The binder covers a patch of strands and loops on the large ribosomal subunit protein uL24 of Candidatus Portiera aleyrodidarum. Hydrophobic side chains and glycines lie there alongside glutamates and lysines.

Target sequence: MYKLRRKDEVIVISGKDKGKVGKIKRILKQKVWVVGINIRKFHKRNKGNSIGGIIKQEASINCSNIAIFNSEVGKADKVKLISKNGFKTRMLRSTNKPLK

The starting design is a helical minibinder of 77 residues: HLSRAQRRQLRRNKRDLRYIIYYLKYILENRKLSRRSRRKLIRVRRIMKRVLKRPRVSTRTVTRLWRIVLTILKNRA

Co-folded model of the target and the binder:
């Protein structure tokens, strides 16, 4: 179980995109793609019926540079994992409350 | 004249308020809101920006401003 999940609302807390907010669209290990954040130009070749060219899409961000926005208290927050009766639960550090 | 602990708390309060201001921009750009709710959020966000410029920002002020936002969002209108 990862600390972060698709559709989590996150804020970038360090790096060039600091202060940007969005929903997570993809997670792979320590890399996170957030809608509308870290947009880069990619060069795409023509492929079959697909026309190539320059496309803009999200590049990954390291998960250490983002935080969950805790809407209960209005703070950027981090997630911890707690094992409870063999089940892992995501907890927000500022409130020690479950996230979901 | 602020103590070390008070300066740390002030920095945290301003940081928290700054992140709320960022979050409200995201809400205003991405969430469907009634015209009234949108105007209220824009006004509150403007107030938050003015509060952020003050030399001191209390935890109580940040909490109260966030609660106002929650009230606006609960009405959804």

Every structure and binding outcome described here comes from computational prediction, not from measurement. Each variant mutates the incumbent, the best binder so far, and its mutations carry forward only if it takes the incumbent's place.

## Variant 1: D16N and R31D

Binder D16, in helix 1, rests against target K75, while R31, in the following loop, forms a salt bridge with target E9. Is the D16N, R31D variant a weaker or stronger partner?

Far weaker, the prediction suggests, with no reliable bound arrangement. An aspartate at 31 probably repels target E9, though the two mutations' effects cannot be separated.

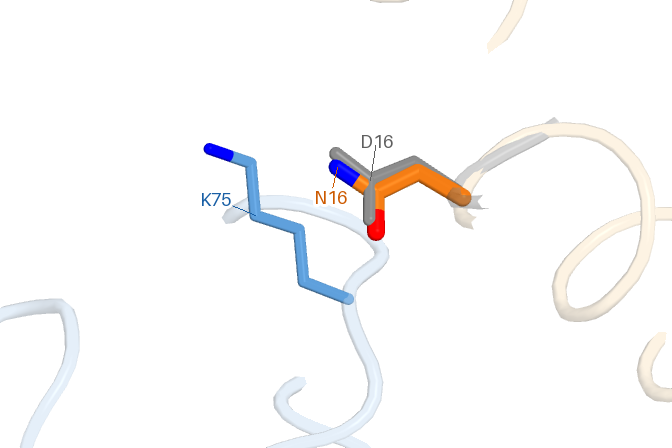
D16N near target K75, overlaid on the earlier pose, with the old side chain gray, the new one orange and the target's residues blue. These views use one predicted model apiece and draw its polar contacts as dashes; some don't hold up in repeat predictions, and the text doesn't count them.

## Variant 2: R31N

R31N replaces the partner of target E9 with a neutral amide. Does it improve binding over the incumbent?

No, predicted binding declines sharply, and the binder cannot be placed with confidence. Since no negative charge is added, losing arginine's charge and reach seems damaging enough in itself.

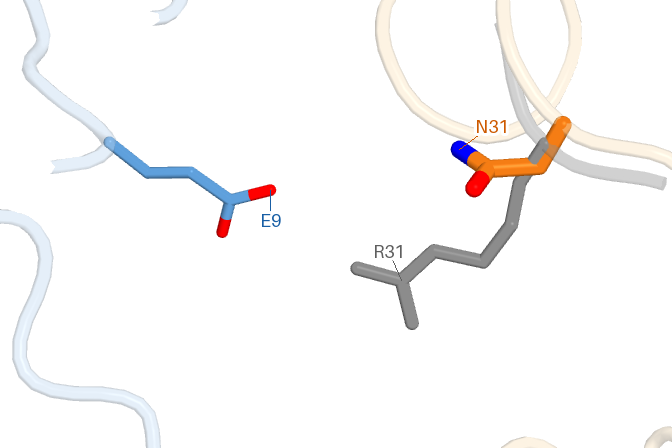
R31N near target E9, overlaid on the earlier pose.

## Variant 3: Y26F and L70V

Binder Y26, in helix 1, lies against target E9, V21 and G22; L70, in helix 3, grazes target S71 and E72. Is Y26F with L70V an improvement or a regression?

A predicted regression. F26 keeps the same neighbours, while V70 has no lasting hold on the target. Either the missing hydroxyl or valine's poorer fit to a helix could be responsible.

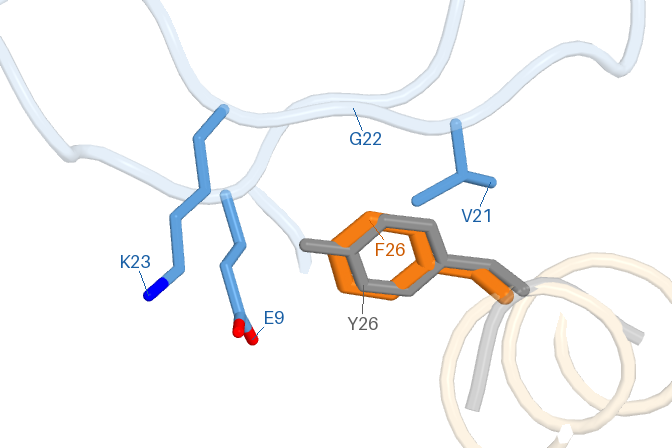
Y26F with target E9, V21, G22 and K23.

## Variant 4: Y19D

Binder Y19, in helix 1, covers target I11, I13 and A76. Would you expect Y19D to destabilise the complex?

Yes, severe destabilisation is predicted, and no dependable pose emerges. A short, charged side chain presumably covers this hydrophobic patch poorly and is costly to bury.

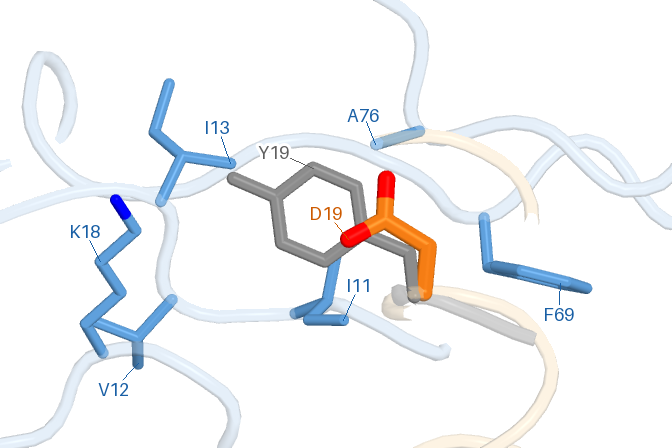
Y19D near target I11, I13 and A76, overlaid on the earlier pose.

## Variant 5: Y26E

Y26E replaces the ring lying across target E9, V21 and G22. Would this variant bind better or worse than the incumbent?

Much worse in the prediction, which leaves its placement uncertain. Glutamate probably sacrifices the ring's packing while bringing a like charge toward target E9.

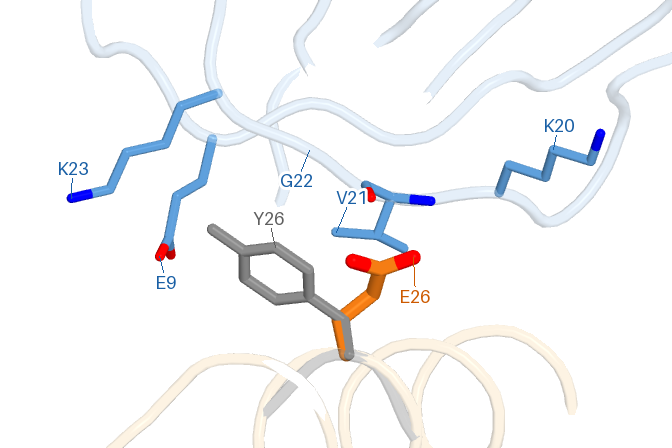
Y26E near target E9, V21 and G22, overlaid on the earlier pose.

## Variant 6: Y22N

Binder Y22, in helix 1, touches target I11 and G19. Does Y22N make a weaker or stronger partner?

Stronger, as modelled, and it becomes the incumbent. N22 sits against target G19 and hydrogen bonds to its backbone, and binder Y19 now reaches that glycine too. Removing a bulky ring may let the helix settle more snugly.

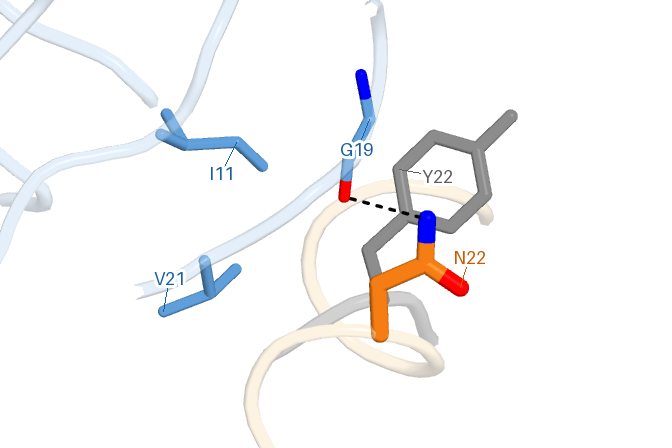
Y22N with target I11, G19 and V21.

## Variant 7: L70Y

Binder L70 only brushes target S71 and E72. Does L70Y improve on the incumbent's binding?

No, predicted binding is on a par, so leucine stays. Y70 contacts and hydrogen bonds to target E72, but binder I20 loses touch with target G74. The gain and loss may cancel.

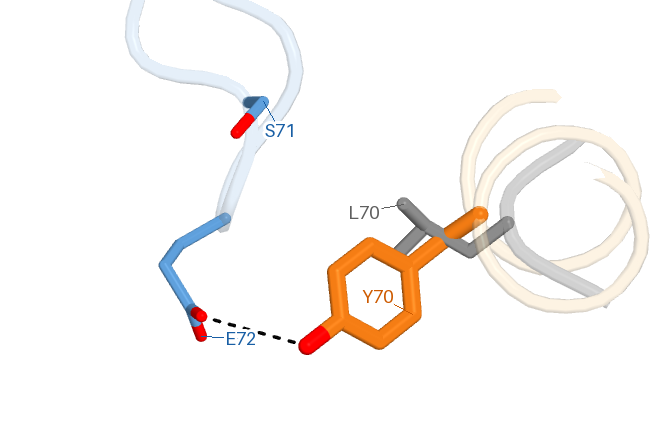
L70Y with target S71 and E72.

## Variant 8: Y19F and R31Q

Binder Y19 now meets target I11, G19 and A76, and R31 still pairs with target E9. Is Y19F with R31Q an improvement or a regression?

A large computed regression, without a trustworthy pose. Given R31N, the broken salt bridge is a sufficient suspect, leaving the value of Y19's hydroxyl unknown.

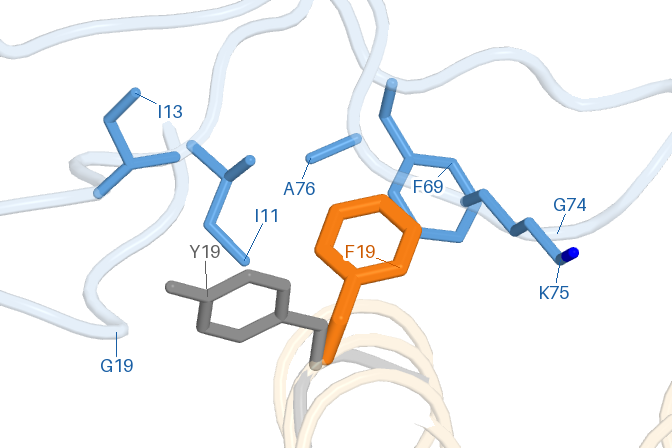
Y19F near target I11, G19 and A76, overlaid on the earlier pose.

## Variant 9: Y19T

Y19T shrinks the side chain covering target I11, G19 and A76. Would you expect it to destabilise the complex?

Yes, the modelled complex is less stable. T19 touches target I11 and F69, and binder D16 gains a salt bridge with target K75. Threonine seems to preserve some hydrophobic contact, but too little to replace the ring.

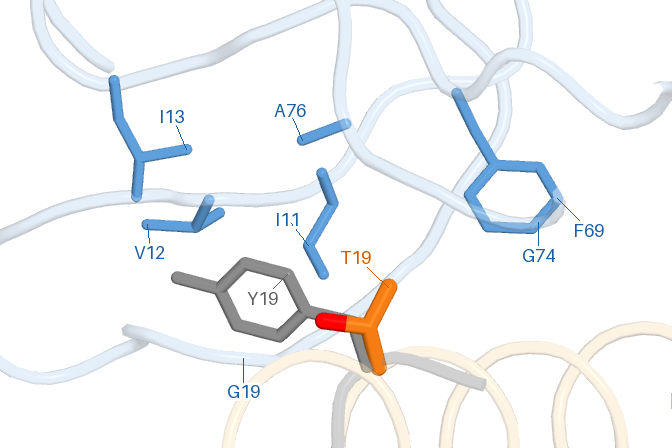
Y19T with target I11, G19, F69 and A76.

## Variant 10: Y23S

Binder Y23, in helix 1, hydrogen bonds to target E9 and leans on target V21 and F69. Would Y23S bind better or worse than the incumbent?

Far worse, by prediction, with no convincing docked position. Serine keeps a hydroxyl but is probably too short to reach the glutamate or cover the hydrophobic pair.

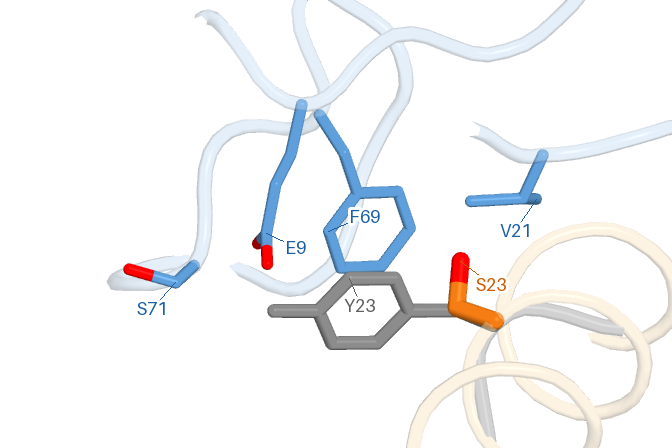
Y23S near target E9, V21 and F69, overlaid on the earlier pose.

## Variant 11: Q6E

Binder Q6, early in helix 1, makes no consistent contact with the target. Is the Q6E variant a weaker or stronger partner?

Apparently neither, as computed, and the incumbent stands. E6 also stays clear of the target, which likely explains why its charge matters so little.

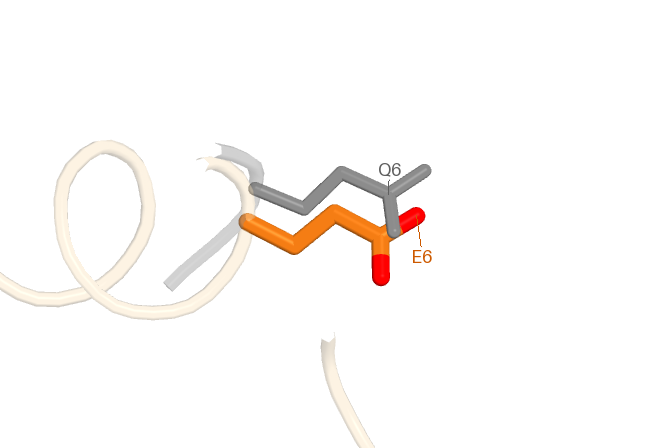
Q6E, with no target residue near enough to draw.

## Variant 12: W66R

Binder W66, in helix 3, nestles against target F69, S71, V73 and G74 and hydrogen bonds to the target backbone at S71 and E72. Does W66R improve binding?

No, predicted binding falls steeply. R66 hydrogen bonds to the backbone of target V73 but presses against the like charge of target K75. Binder Y23 and L70 gain contacts with target S71 and E72 respectively, while binder D16 and Y19 lose target K75 and A76. Repulsion and the missing indole probably outweigh the gains.

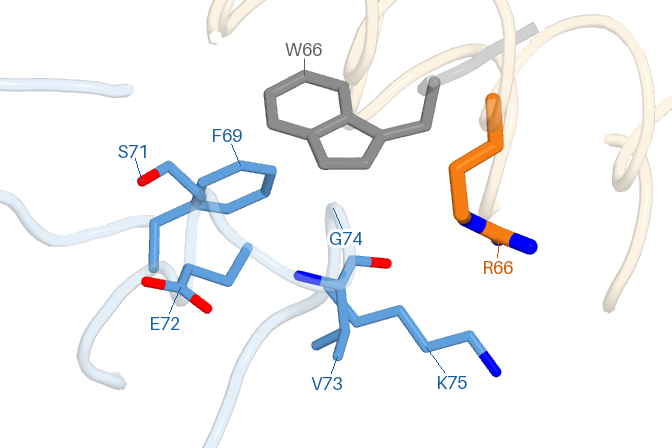
W66R with target F69, S71, V73, G74 and K75.

## Variant 13: I20Q and L70R

Binder I20, in helix 1, rests on target G74, and L70 skims target S71 and E72. Is I20Q with L70R an improvement or a regression?

A predicted improvement, so both join Y22N in the incumbent. Q20 keeps the G74 contact and adds a hydrogen bond to its backbone. R70 settles against target S71 and E72, and binder Y23 also reaches S71. Long polar side chains plausibly suit this exposed backbone and acidic loop, but neither mutation can be credited alone.

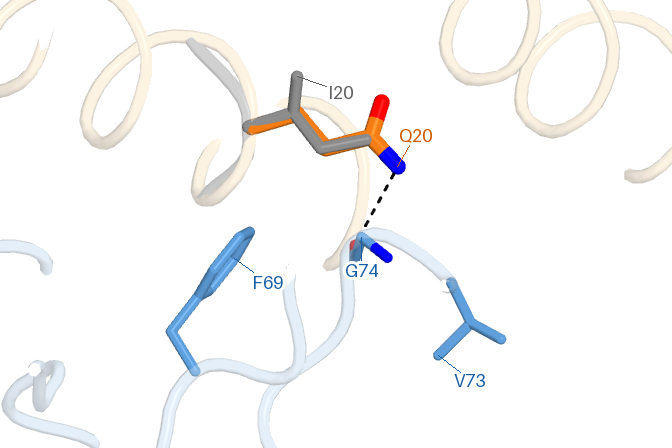
I20Q with target F69, V73 and G74.

## Variant 14: Q20M and Y23T

Binder Q20 hydrogen bonds to the backbone of target G74; Y23 bonds to target E9 and touches target V21, F69 and S71. Would Q20M with Y23T destabilise the complex?

Yes, greatly, according to a prediction that yields no secure pose. Methionine cannot donate glutamine's hydrogen bond, although Y23S suggests that losing the tyrosine could suffice.

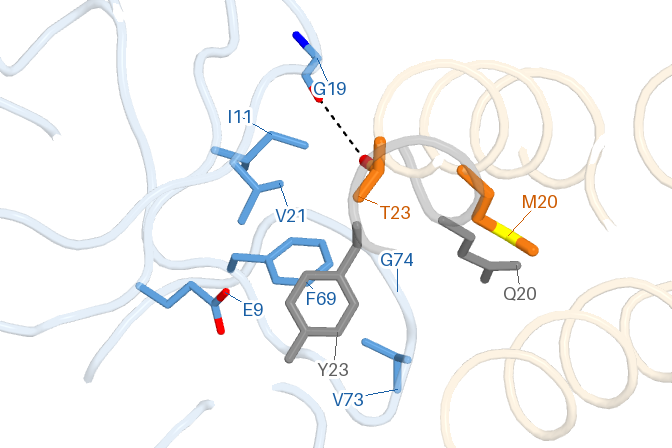
Y23T and Q20M with target E9, V21, F69 and G74.

## Variant 15: R36K and I47K

Binder R36 and I47 lie in helix 2, and neither steadily engages the target. Would R36K with I47K bind better or worse than the incumbent?

Neither; expected binding is about the same, and the pair is not kept. The lysines make no lasting target contact either, consistent with positions outside the interface.

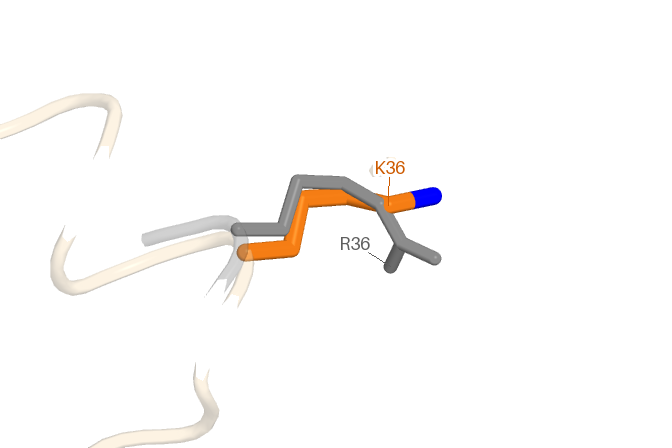
R36K, with no target residue near enough to draw.

## Variant 16: D16E and Y23V

Binder D16 touches target K75, while Y23 spans target E9, V21, F69 and S71. Is the D16E, Y23V variant a weaker or stronger partner?

Much weaker, it appears from the model, which cannot place it reliably. Valine is hydrophobic but lacks tyrosine's reach and hydroxyl. That is the likelier cause, though D16E may contribute.

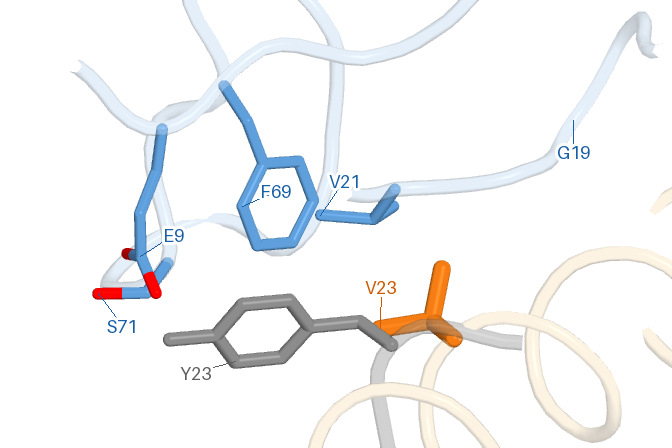
Y23V with target E9, V21, F69 and S71.

## Variant 17: N22Q

Binder N22 touches target G19 and hydrogen bonds to its backbone. Does N22Q improve binding over the incumbent?

No, computed binding is level, and asparagine remains. Q22 still touches G19 without the hydrogen bond, and binder Y19 loses that glycine. The benefit of Y22N may therefore owe more to removing the ring than to either contact.

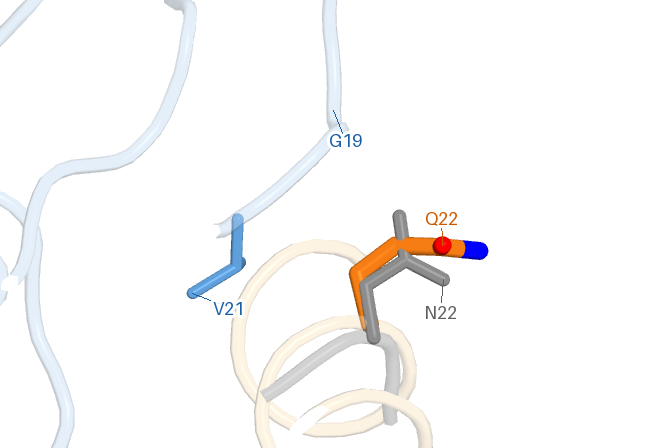
N22Q with target G19 and V21.

## Variant 18: Y26I

Binder Y26 lies over target E9, V21 and G22, and in this incumbent also hydrogen bonds to E9. Is Y26I an improvement or a regression?

A regression in predicted binding. I26 retains only target V21, while binder N22 and Y23 lose their packing against target G19 and S71 respectively. A branched side chain probably covers these strands less well than a flat ring.

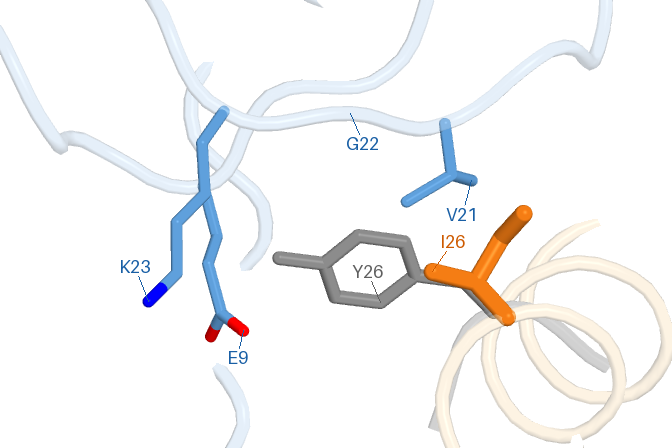
Y26I with target E9, V21, G22 and K23.

## What this target wants

The best design is variant 13, carrying I20Q, Y22N and L70R, and it is predicted to bind far better than the start.

Final sequence: HLSRAQRRQLRRNKRDLRYQINYLKYILENRKLSRRSRRKLIRVRRIMKRVLKRPRVSTRTVTRLWRIVRTILKNRA

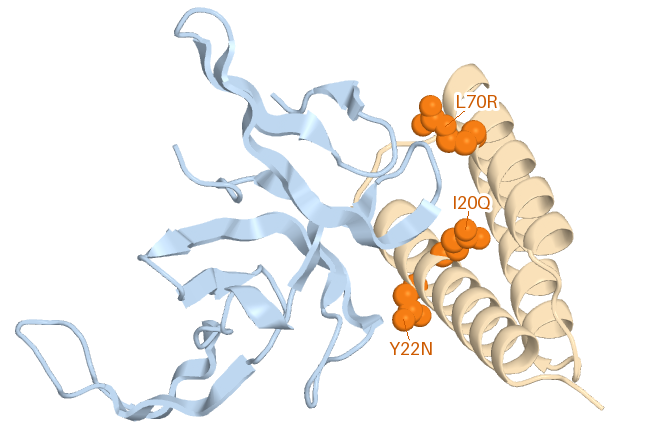
The final complex, with the target pale blue, the binder pale orange and side chains that differ from the start as orange spheres.

The predictions favor an interface built on aromatic binder residues: Y19 over target I11, I13 and A76, Y23 and Y26 around target V21 with hydrogen bonds to target E9, and W66 against target F69 and the adjoining loop. They also favor arginine at binder position 31, paired with that same glutamate.

Around these, they favor an amide over tyrosine at binder position 22, beside target G19, and the combination of Q20 and R70 facing target G74 and the nearby loop. Binder positions 6, 36 and 47 tolerate the mutations tried, and position 16 is never tested alone. The predictions argue against shrinking the interface rings at 19, 23, 26 and 66, removing the positive charge at 31, and placing an acid on the hydrophobic patch or a like charge beside target E9 or K75.